# Nanobody substitutions against O-GlcNAcase BT_4395

The target is the GH84 domain of O-GlcNAcase BT_4395 from Bacteroides thetaiotaomicron.

Target sequence: RYRGVVEGFYGTPWSHQARLSQLKFYGKNKMNTYIYGPKDDPYHSAPNWRLPYPDKEAAQLQELVAVANENEVDFVWAIHPGQDIKWNKEDRDLLLAKFEKMYQLGVRSFAVFFDDISGEGTNPQKQAELLNYIDEKFAQVKPDINQLVMCPTEYNKSWSNPNGNYLTTLGDKLNPSIQIMWTGDRVISDITRDGISWINERIKRPAYIWWNFPVSDYVRDHLLLGPVYGNDTTIAKEMSGFVTNPMEHAESSKIAIYSVASYAWNPA

Starting nanobody, numbered sequentially: QLQLVESGGGLVQAGGSLRLSCTASGSTVKMGWFRQGPGKEREFVAVIIIDIDITYYVDSVKGRFTISRDNAKNTLYLQMNSLKSEDTAVYYCAAKRRFFSPEIYWGKGTRVTVSS

Folding the sequences together gives this model.
Amino acid sequence: RYRGVVEGFYGTPWSHQARLSQLKFYGKNKMNTYIYGPKDDPYHSAPNWRLPYPDKEAAQLQELVAVANENEVDFVWAIHPGQDIKWNKEDRDLLLAKFEKMYQLGVRSFAVFFDDISGEGTNPQKQAELLNYIDEKFAQVKPDINQLVMCPTEYNKSWSNPNGNYLTTLGDKLNPSIQIMWTGDRVISDITRDGISWINERIKRPAYIWWNFPVSDYVRDHLLLGPVYGNDTTIAKEMSGFVTNPMEHAESSKIAIYSVASYAWNPA
Amino acid sequence: QLQLVESGGGLVQAGGSLRLSCTASGSTVKMGWFRQGPGKEREFVAVIIIDIDITYYVDSVKGRFTISRDNAKNTLYLQMNSLKSEDTAVYYCAAKRRFFSPEIYWGKGTRVTVSS
């Protein structure tokens, strides 16, 4: 089961040195997953998701992957193509080429984010076709690839269309090996048994929880009430993973991340 | 530490059939077959994800090859039908013990030669 951190916030991405420090910290705290997806990285999002990283940034990513491996942390590289992706062979092949470049840097787990987009990129059938193609032609043919994860456009209950079929289309069409992320009833939300049951019924697999972490009081209140991965093993069994999305200030995030790990992974 | 032992390779005429076996010494989450032809890089053939019982194949073998597993014996099979000369290769068993580990365990391989 996957547990860790996603760097998926807007604003200044963490520095290279901060990321190195974070990965070592995760290893000491039995976190096994780090998802790289900072919204303001131009080579993660539109339009430059199509381009390889420049040599300096590529070398830094290669170092991060090496340090993650040394600390038994699975480094997941995420792409955020949905704002301008065309549903054609050219963009599909460019995305695969980008993933191949990241594989050459040492990355062994991959994610495709379709959150916070509009327009043609929001189509669930097309998203599933793309992810299935990646799964079948890339992720499953390379034996050392660990994870393929997607973040849906409708990633919380309050934002889902009750008269639509977005989530059920993903559940029906997306290969079962692919993880689907979910933030709960709202963008910032408690994770409850009823909420987990609701999403798992629709996506036909255990949700991969993306927990947005805005303040320390919210974290403390969550952990004290026990709805998160911890003492309640039945909720933990209903999740495929749990990652926290902290704030942009890396050192302050360590305190919050440590608190989540202490209560969610190691219940006393 | 996980050991994989392949068997079932040999010489077969084009159009014929062969069944490869791979026995694992312990539990696995994912097992598959790869092959390396003369002067070529190792290539993916087929994989099974054990907990969800899902299989994937390279396009060139779809409809001809079937991957399967005997969970009680920790044994992976590859049934190869309608063999072609381009299927000539050393076939390797591969296994993963844990989904979030980078470790891949490989067998020593079993040679398949398809004569015309």
């Amino acid at each position: 089961r996957y547990r860790g951190v996603v760097e998926g916030f807007y604003g200044t991405p963490w520095s290279h040195q901060a990321r190195l420090s974070q990965l070592k910290f995760y290893g000491k705290n039995k976190m096994n997953t780090y998802i790289y997806g900072p919204k303001d990285d131009p080579y993660h999002s539109a339009p430059n998701w199509r381009l390889p990283y420049p040599d300096k940034e590529a070398a830094q990513l290669q170092e991060l992957v090496a340090v993650a491996n040394e600390n038994e942390v699975d480094f997941v590289w995420a792409i955020h193509p949905g704002q301008d992706i065309k549903w054609n062979k050219e963009d599909r092949d460019l995305l695969l080429a980008k993933f191949e470049k990241m594989y050459q840097l040492g990355v062994r787990s991959f994610a495709v984010f379709f959150d916070d987009i509009s327009g043609e990129g929001t189509n669930p059938q097309k998203q599933a076709e793309l992810l299935n193609y990646i799964d079948e032609k890339f992720a499953q043919v390379k034996p050392d690839i660990n994870q393929l994860v997607m973040c849906p456009t409708e990633y919380n209950k309050s934002w889902s269309n009750p008269n639509g079929n977005y989530l059920t289309t993903l559940g029906d069409k997306l290969n079962p090996s692919i993880q689907i992320m979910w933030t709960g009833d709202r963008v910032i939300s408690d994770i409850t048994r009823d909420g987990i049951s609701w999403i798992n019924e629709r996506i036909k697999r255990p949700a991969y929880i993306w927990w947005n972490f805005p303040v320390s009081d919210y974290v403390r209140d969550h952990l004290l009430l026990g709805p998160v991965y911890g003492n309640d093993t039945t909720i933990a069994k209903e999740m495929s993973g749990f990652v926290t999305n902290p704030m942009e200030h890396a050192e302050s995030s360590k305190i919050a991340i440590y608190s989540v790990a202490s209560y969610a992974w190691n219940p006393a | 530490q996980l050991q994989l032992v392949e068997s079932g390779g040999g010489l077969v005429q084009a159009g014929g059939s062969l069944r490869l076996s791979c026995t694992a010494s312990g539990s696995t989450v994912k097992m598959g077959w790869f092959r390396q032809g003369p002067g070529k890089e190792r290539e993916f053939v087929a994989v099974i994800i054990i907990d969800i019982d899902i299989t994937y194949y390279v396009d060139s073998v779809k409809g001809r090859f079937t991957i399967s597993r005997d969970n009680a014996k920790n044994t992976l099979y590859l049934q190869m039908n309608s063999l072609k000369s381009e299927d000539t290769a050393v076939y390797y068993c591969a296994a993963k013990r844990r989904f979030f580990s980078p470790e891949i365990y490989w067998g020593k391989g079993t040679r398949v030669t398809v004569s015309s």

All structures and binding outcomes here are computed predictions, not measurements.

## Y56 and the CDR3 loop

In the model, do the binder substitutions Y56H and K96R tighten or loosen the complex?

Result: They loosen the modelled complex greatly, so the starting design remains the incumbent, the best so far. Binder Y56 hydrogen-bonds to target D135 and S177 and rests against D135, E136 and Q140, while binder K96 hydrogen-bonds to target N146. The mutant has no reliable placement, and either substitution could be responsible.

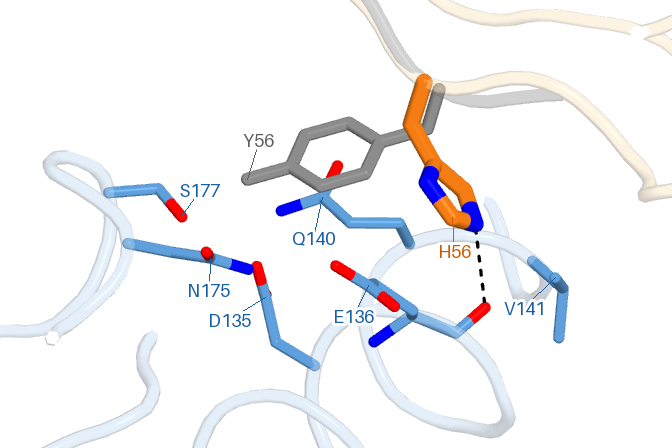
Y56H near target D135, E136, Q140 and S177, with the old side chain gray, the new one orange and target residues blue. Only one of the repeated predictions is pictured each time, with dashes for its possible hydrogen bonds; the text follows the consensus of the predictions, so the two can differ.

Should F99M with F100S and I104L be considered a gain-of-binding mutant?

Result: No, it is predicted to lose heavily. In the incumbent, F100 lies against target Y2, I104 meets target P143 and D144, and F99 grazes target Y2 and N146. Removing both rings may cost nonpolar contact, but no dependable complex emerges to confirm it.

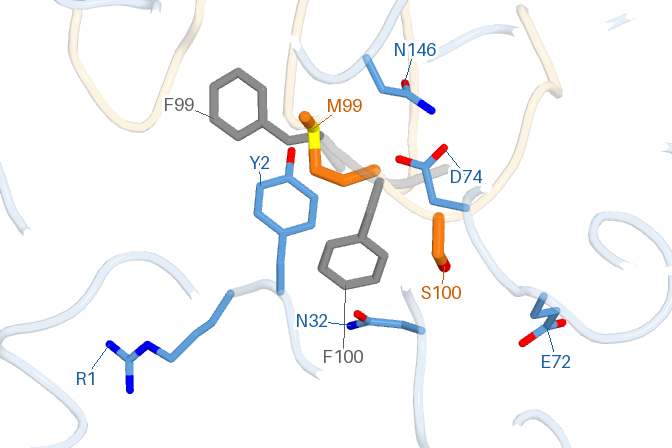
F100S and F99M near target R1, Y2 and N146.

Claim: the F100Y, P102L mutant binds better than the incumbent. Agree or disagree?

Result: Agree; it is predicted to bind far better and becomes the incumbent. The binder's ring at 100 shifts from target Y2 to N32. Where P102 only brushes target D144, L102 reaches target N69 and R108. The new packing or release from proline's backbone constraint may help, though neither substitution is tested alone.

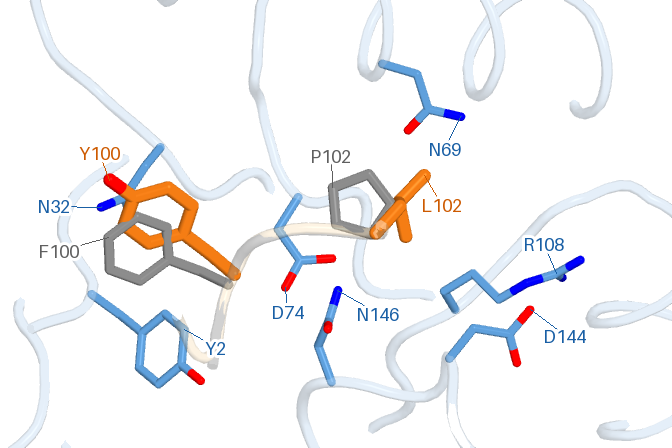
F100Y and P102L near target Y2, N32, N69 and R108.

## Contacts around target P176 and Q140

Is the I54P, Y56P mutant predicted to be the better binder?

Result: No, it is predicted to be far worse, with no credible bound arrangement. Binder I54 normally sits against target P176. Proline cannot reproduce the ring and hydroxyl of binder Y56, and two prolines so close together may also distort the backbone.

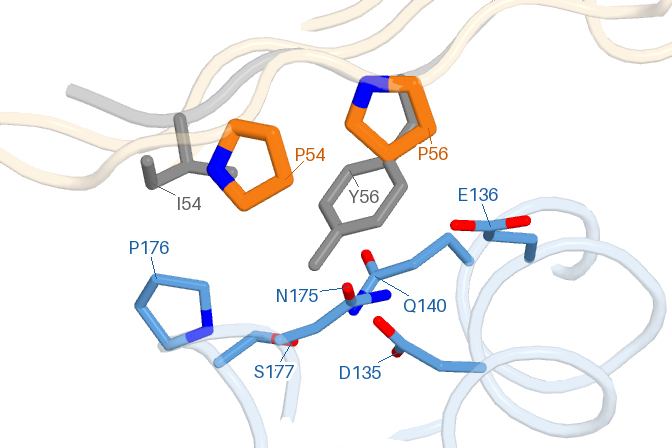
Y56P and I54P, overlaid on the incumbent's pose, near target D135, P176 and S177.

Do I52F and Y100S make the association less stable?

Result: Yes, the predicted association is much less stable, and its geometry is uncertain. Binder I52 fits against target P176 and S177, and binder Y100 against target N32. Phenylalanine may crowd the first site, while serine may be too small for the second.

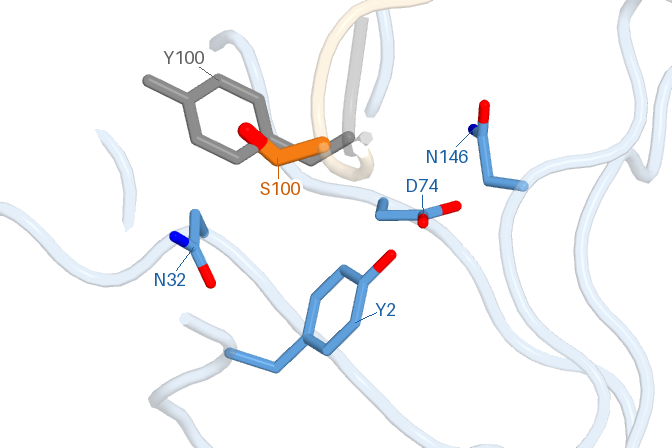
Y100S near target Y2 and N32.

Do K30T and Y56I tighten or loosen the modelled complex?

Result: They loosen it severely, and the model cannot place the binder with confidence. Binder K30 hydrogen-bonds to target Q140, which binder Y56 also touches. Threonine probably lacks lysine's reach, and isoleucine has no hydroxyl to offer target D135 or S177.

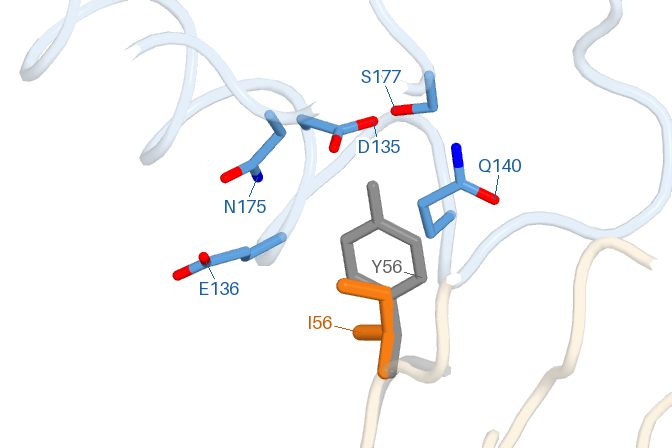
Y56I, overlaid on the incumbent's pose, near target D135, Q140 and S177.

## Contacts around target R1 and Y2

Does I52V with F99L count as a gain-of-binding mutant?

Result: No, predicted binding falls sharply. In this incumbent, F99 lies against target R1 and Y2, and I52 against target P176 and S177. Both replacements are nonpolar but smaller, hinting that size matters at one site or both, although the mutant yields no trustworthy pose.

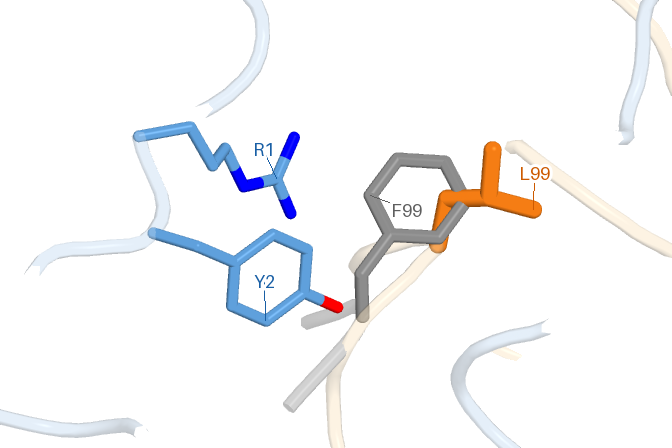
F99L beside target R1 and Y2.

Claim: the D51E, S101N mutant outperforms the incumbent. Agree or disagree?

Result: Disagree; it is expected to bind worse. Binder E51 keeps the salt bridge that D51 makes with target R1, and binder N101, like S101, only skims target N146. The contacts do not explain the decline.

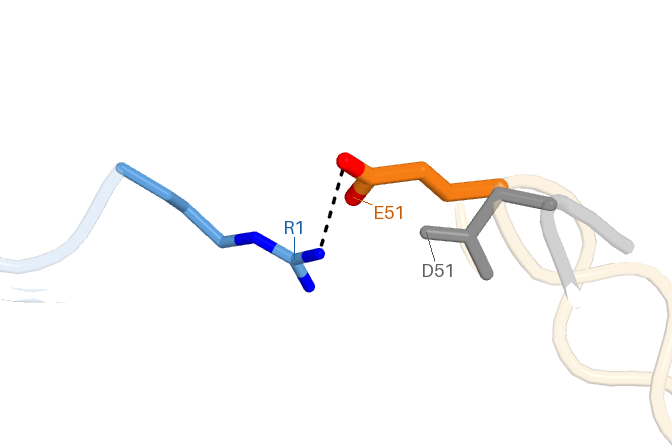
D51E beside target R1.

## Packing along target Q140 to D144

Is the V29A, K30L, I104V mutant predicted to bind better?

Result: No, it is predicted to bind far worse and has no well-defined pose. Binder V29 has no lasting target contact, while binder I104 leans on target P143 and D144. Leucine cannot make binder K30's hydrogen bond to target Q140, a plausible but unisolated cause.

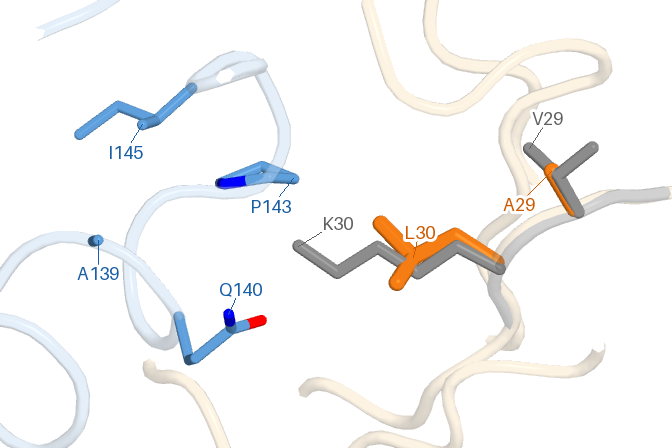
K30L and V29A, overlaid on the incumbent's pose, near target Q140 and P143.

Do I49N and I104M destabilize the association?

Result: Yes, computed stability drops steeply, leaving the binder's placement unresolved. Binder I49 makes only glancing contact with target Q140 and S177, so asparagine might act through the binder's own shape. Flexible methionine may also fit target P143 and D144 less snugly than a branched side chain.

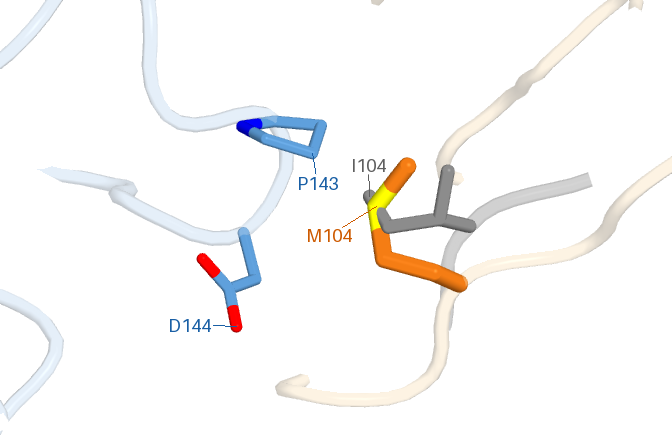
I104M beside target P143 and D144.

Do I54V, Y100F and I104V tighten or loosen the modelled complex?

Result: They tighten it in the model, and all three carry forward. Binder V54 still meets target P176, and V104 still meets target P143 and D144, so valine appears sufficient at both sites. Binder F100 touches target Y2 as well as N32, and the backbone of binder F99 gains a hydrogen bond to target N146. No single substitution can take the credit.

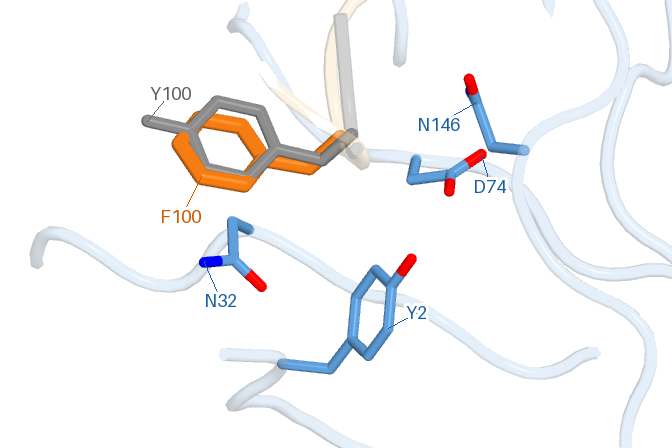
Y100F near target Y2, N32 and N146.

## The hydrogen-bonding positions and the CDR3 tip

Should V47T with Y56I and K96H be considered a gain-of-binding mutant?

Result: No, the predicted loss is large, and no convincing complex forms. Binder V47 scarcely reaches target Q140. The likelier costs are binder Y56's hydrogen bonds to target D135 and S177, and binder K96's to target N146, which the shorter histidine may not reach.

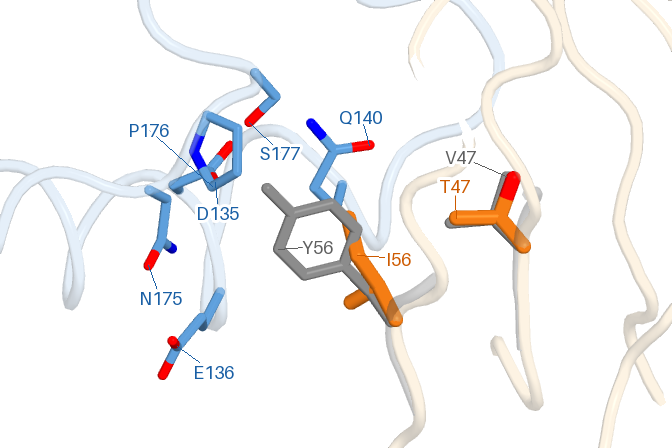
Y56I and V47T, overlaid on the incumbent's pose, near target D135, Q140 and S177.

Claim: the L102E, V104I mutant binds better than the incumbent. Agree or disagree?

Result: Disagree; it is predicted to bind far worse. Binder E102 trades leucine's packing against target N69 and R108 for a hydrogen bond to N69, while I104 keeps valine's partners. Binder K96 gains a hydrogen bond to the backbone of target I145 and binder F100 gains contact with target D74, but binder F99 loses its backbone bond to target N146. Glutamate's charge may be poorly accommodated here; the contacts alone do not explain so large a drop.

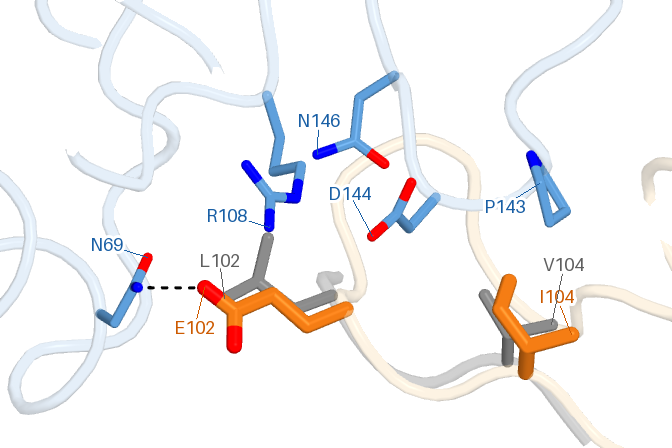
L102E and V104I near target N69, R108, P143 and D144.

Is the K30Q, Y56W, L102V mutant predicted to be the better binder?

Result: No, it is predicted to be much worse and cannot be docked reliably. Glutamine may fall short of binder K30's partner, target Q140. Tryptophan is bulkier than tyrosine and lacks its hydroxyl for target D135 and S177. What valine does in place of leucine beside target N69 and R108 remains unclear.

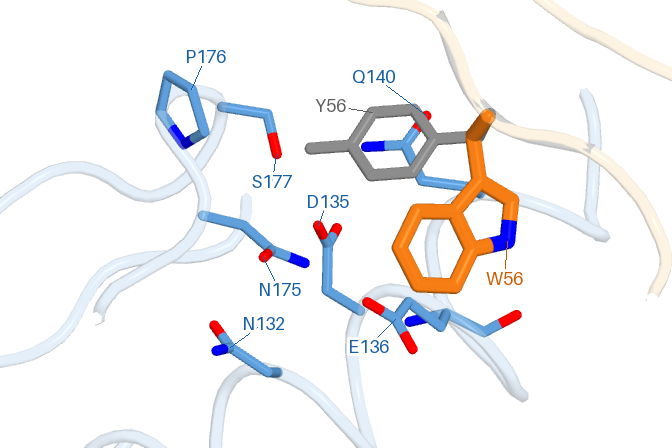
Y56W, overlaid on the incumbent's pose, near target D135, E136, Q140 and S177.

Do S101D and L102G make the association less stable?

Result: No, the predicted association becomes more stable, and this mutant is the new incumbent. Binder D101, like serine, only grazes target N146. Binder G102 gives up the packing against target N69 and R108 for faint contact with D144 and N146, and binder F99's backbone bond to target N146 disappears. These contacts do not explain the gain; perhaps the loop turns with less strain.

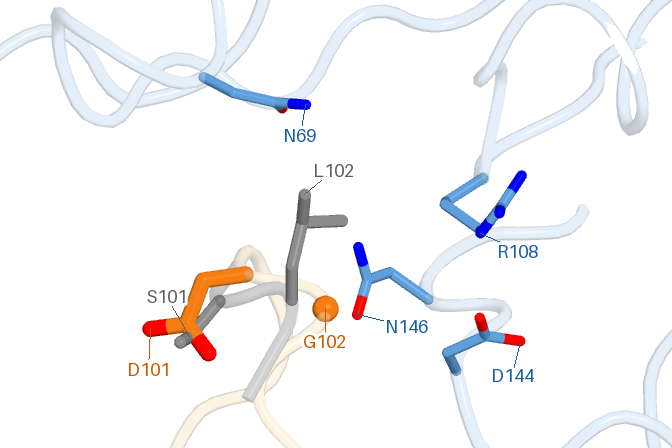
L102G and S101D near target N69, R108, D144 and N146.

Do I52N and G102H tighten or loosen the modelled complex?

Result: They loosen it in the model, so the incumbent stays. Binder H102 hydrogen-bonds to target N69 and rests against R108, but binder N52 loses isoleucine's hold on target P176 and S177. That lost packing may outweigh the new contacts, or the loop may prefer glycine.

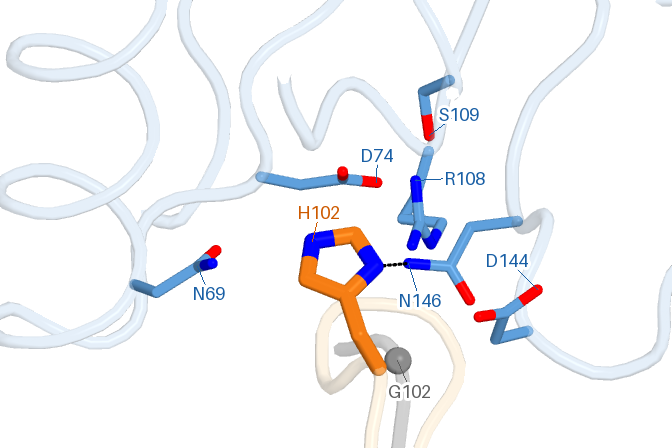
G102H near target N69, R108 and D144.

## The whole interface

The best design overall carries I54V, S101D, P102G and I104V, and is predicted to bind far better than the start, with a confidently modelled interface.

Final sequence: QLQLVESGGGLVQAGGSLRLSCTASGSTVKMGWFRQGPGKEREFVAVIIIDIDVTYYVDSVKGRFTISRDNAKNTLYLQMNSLKSEDTAVYYCAAKRRFFDGEVYWGKGTRVTVSS

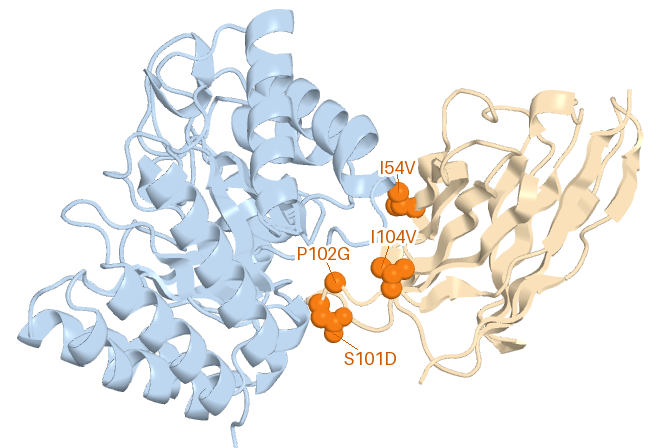
The final complex, with the target pale blue, the binder pale orange and side chains that differ from the start as orange spheres.

The predictions favor a binder with tyrosine at 56 to bridge target D135 and S177, and lysines at 30 and 96 to reach target Q140 and N146. Binder D51 and D59 add salt bridges to target R1 and K137, respectively.

For packing, they favor binder I52 and V54 against target P176, and phenylalanines at 99 and 100 across target R1, Y2 and N32. Binder F34, V104 and W106 gather around target P143, and binder F44 covers target V141. At the binder's loop tip, D101 with G102 fares best despite little contact.

Because every mutant combines substitutions, the cautions are inferences. The predictions disfavor mutants that replace binder K30, I52, Y56, K96 or F99, remove the ring at 100, put prolines at 54 and 56, or pair E102 with I104. Extra contacts at the loop tip do not by themselves ensure stronger predicted binding.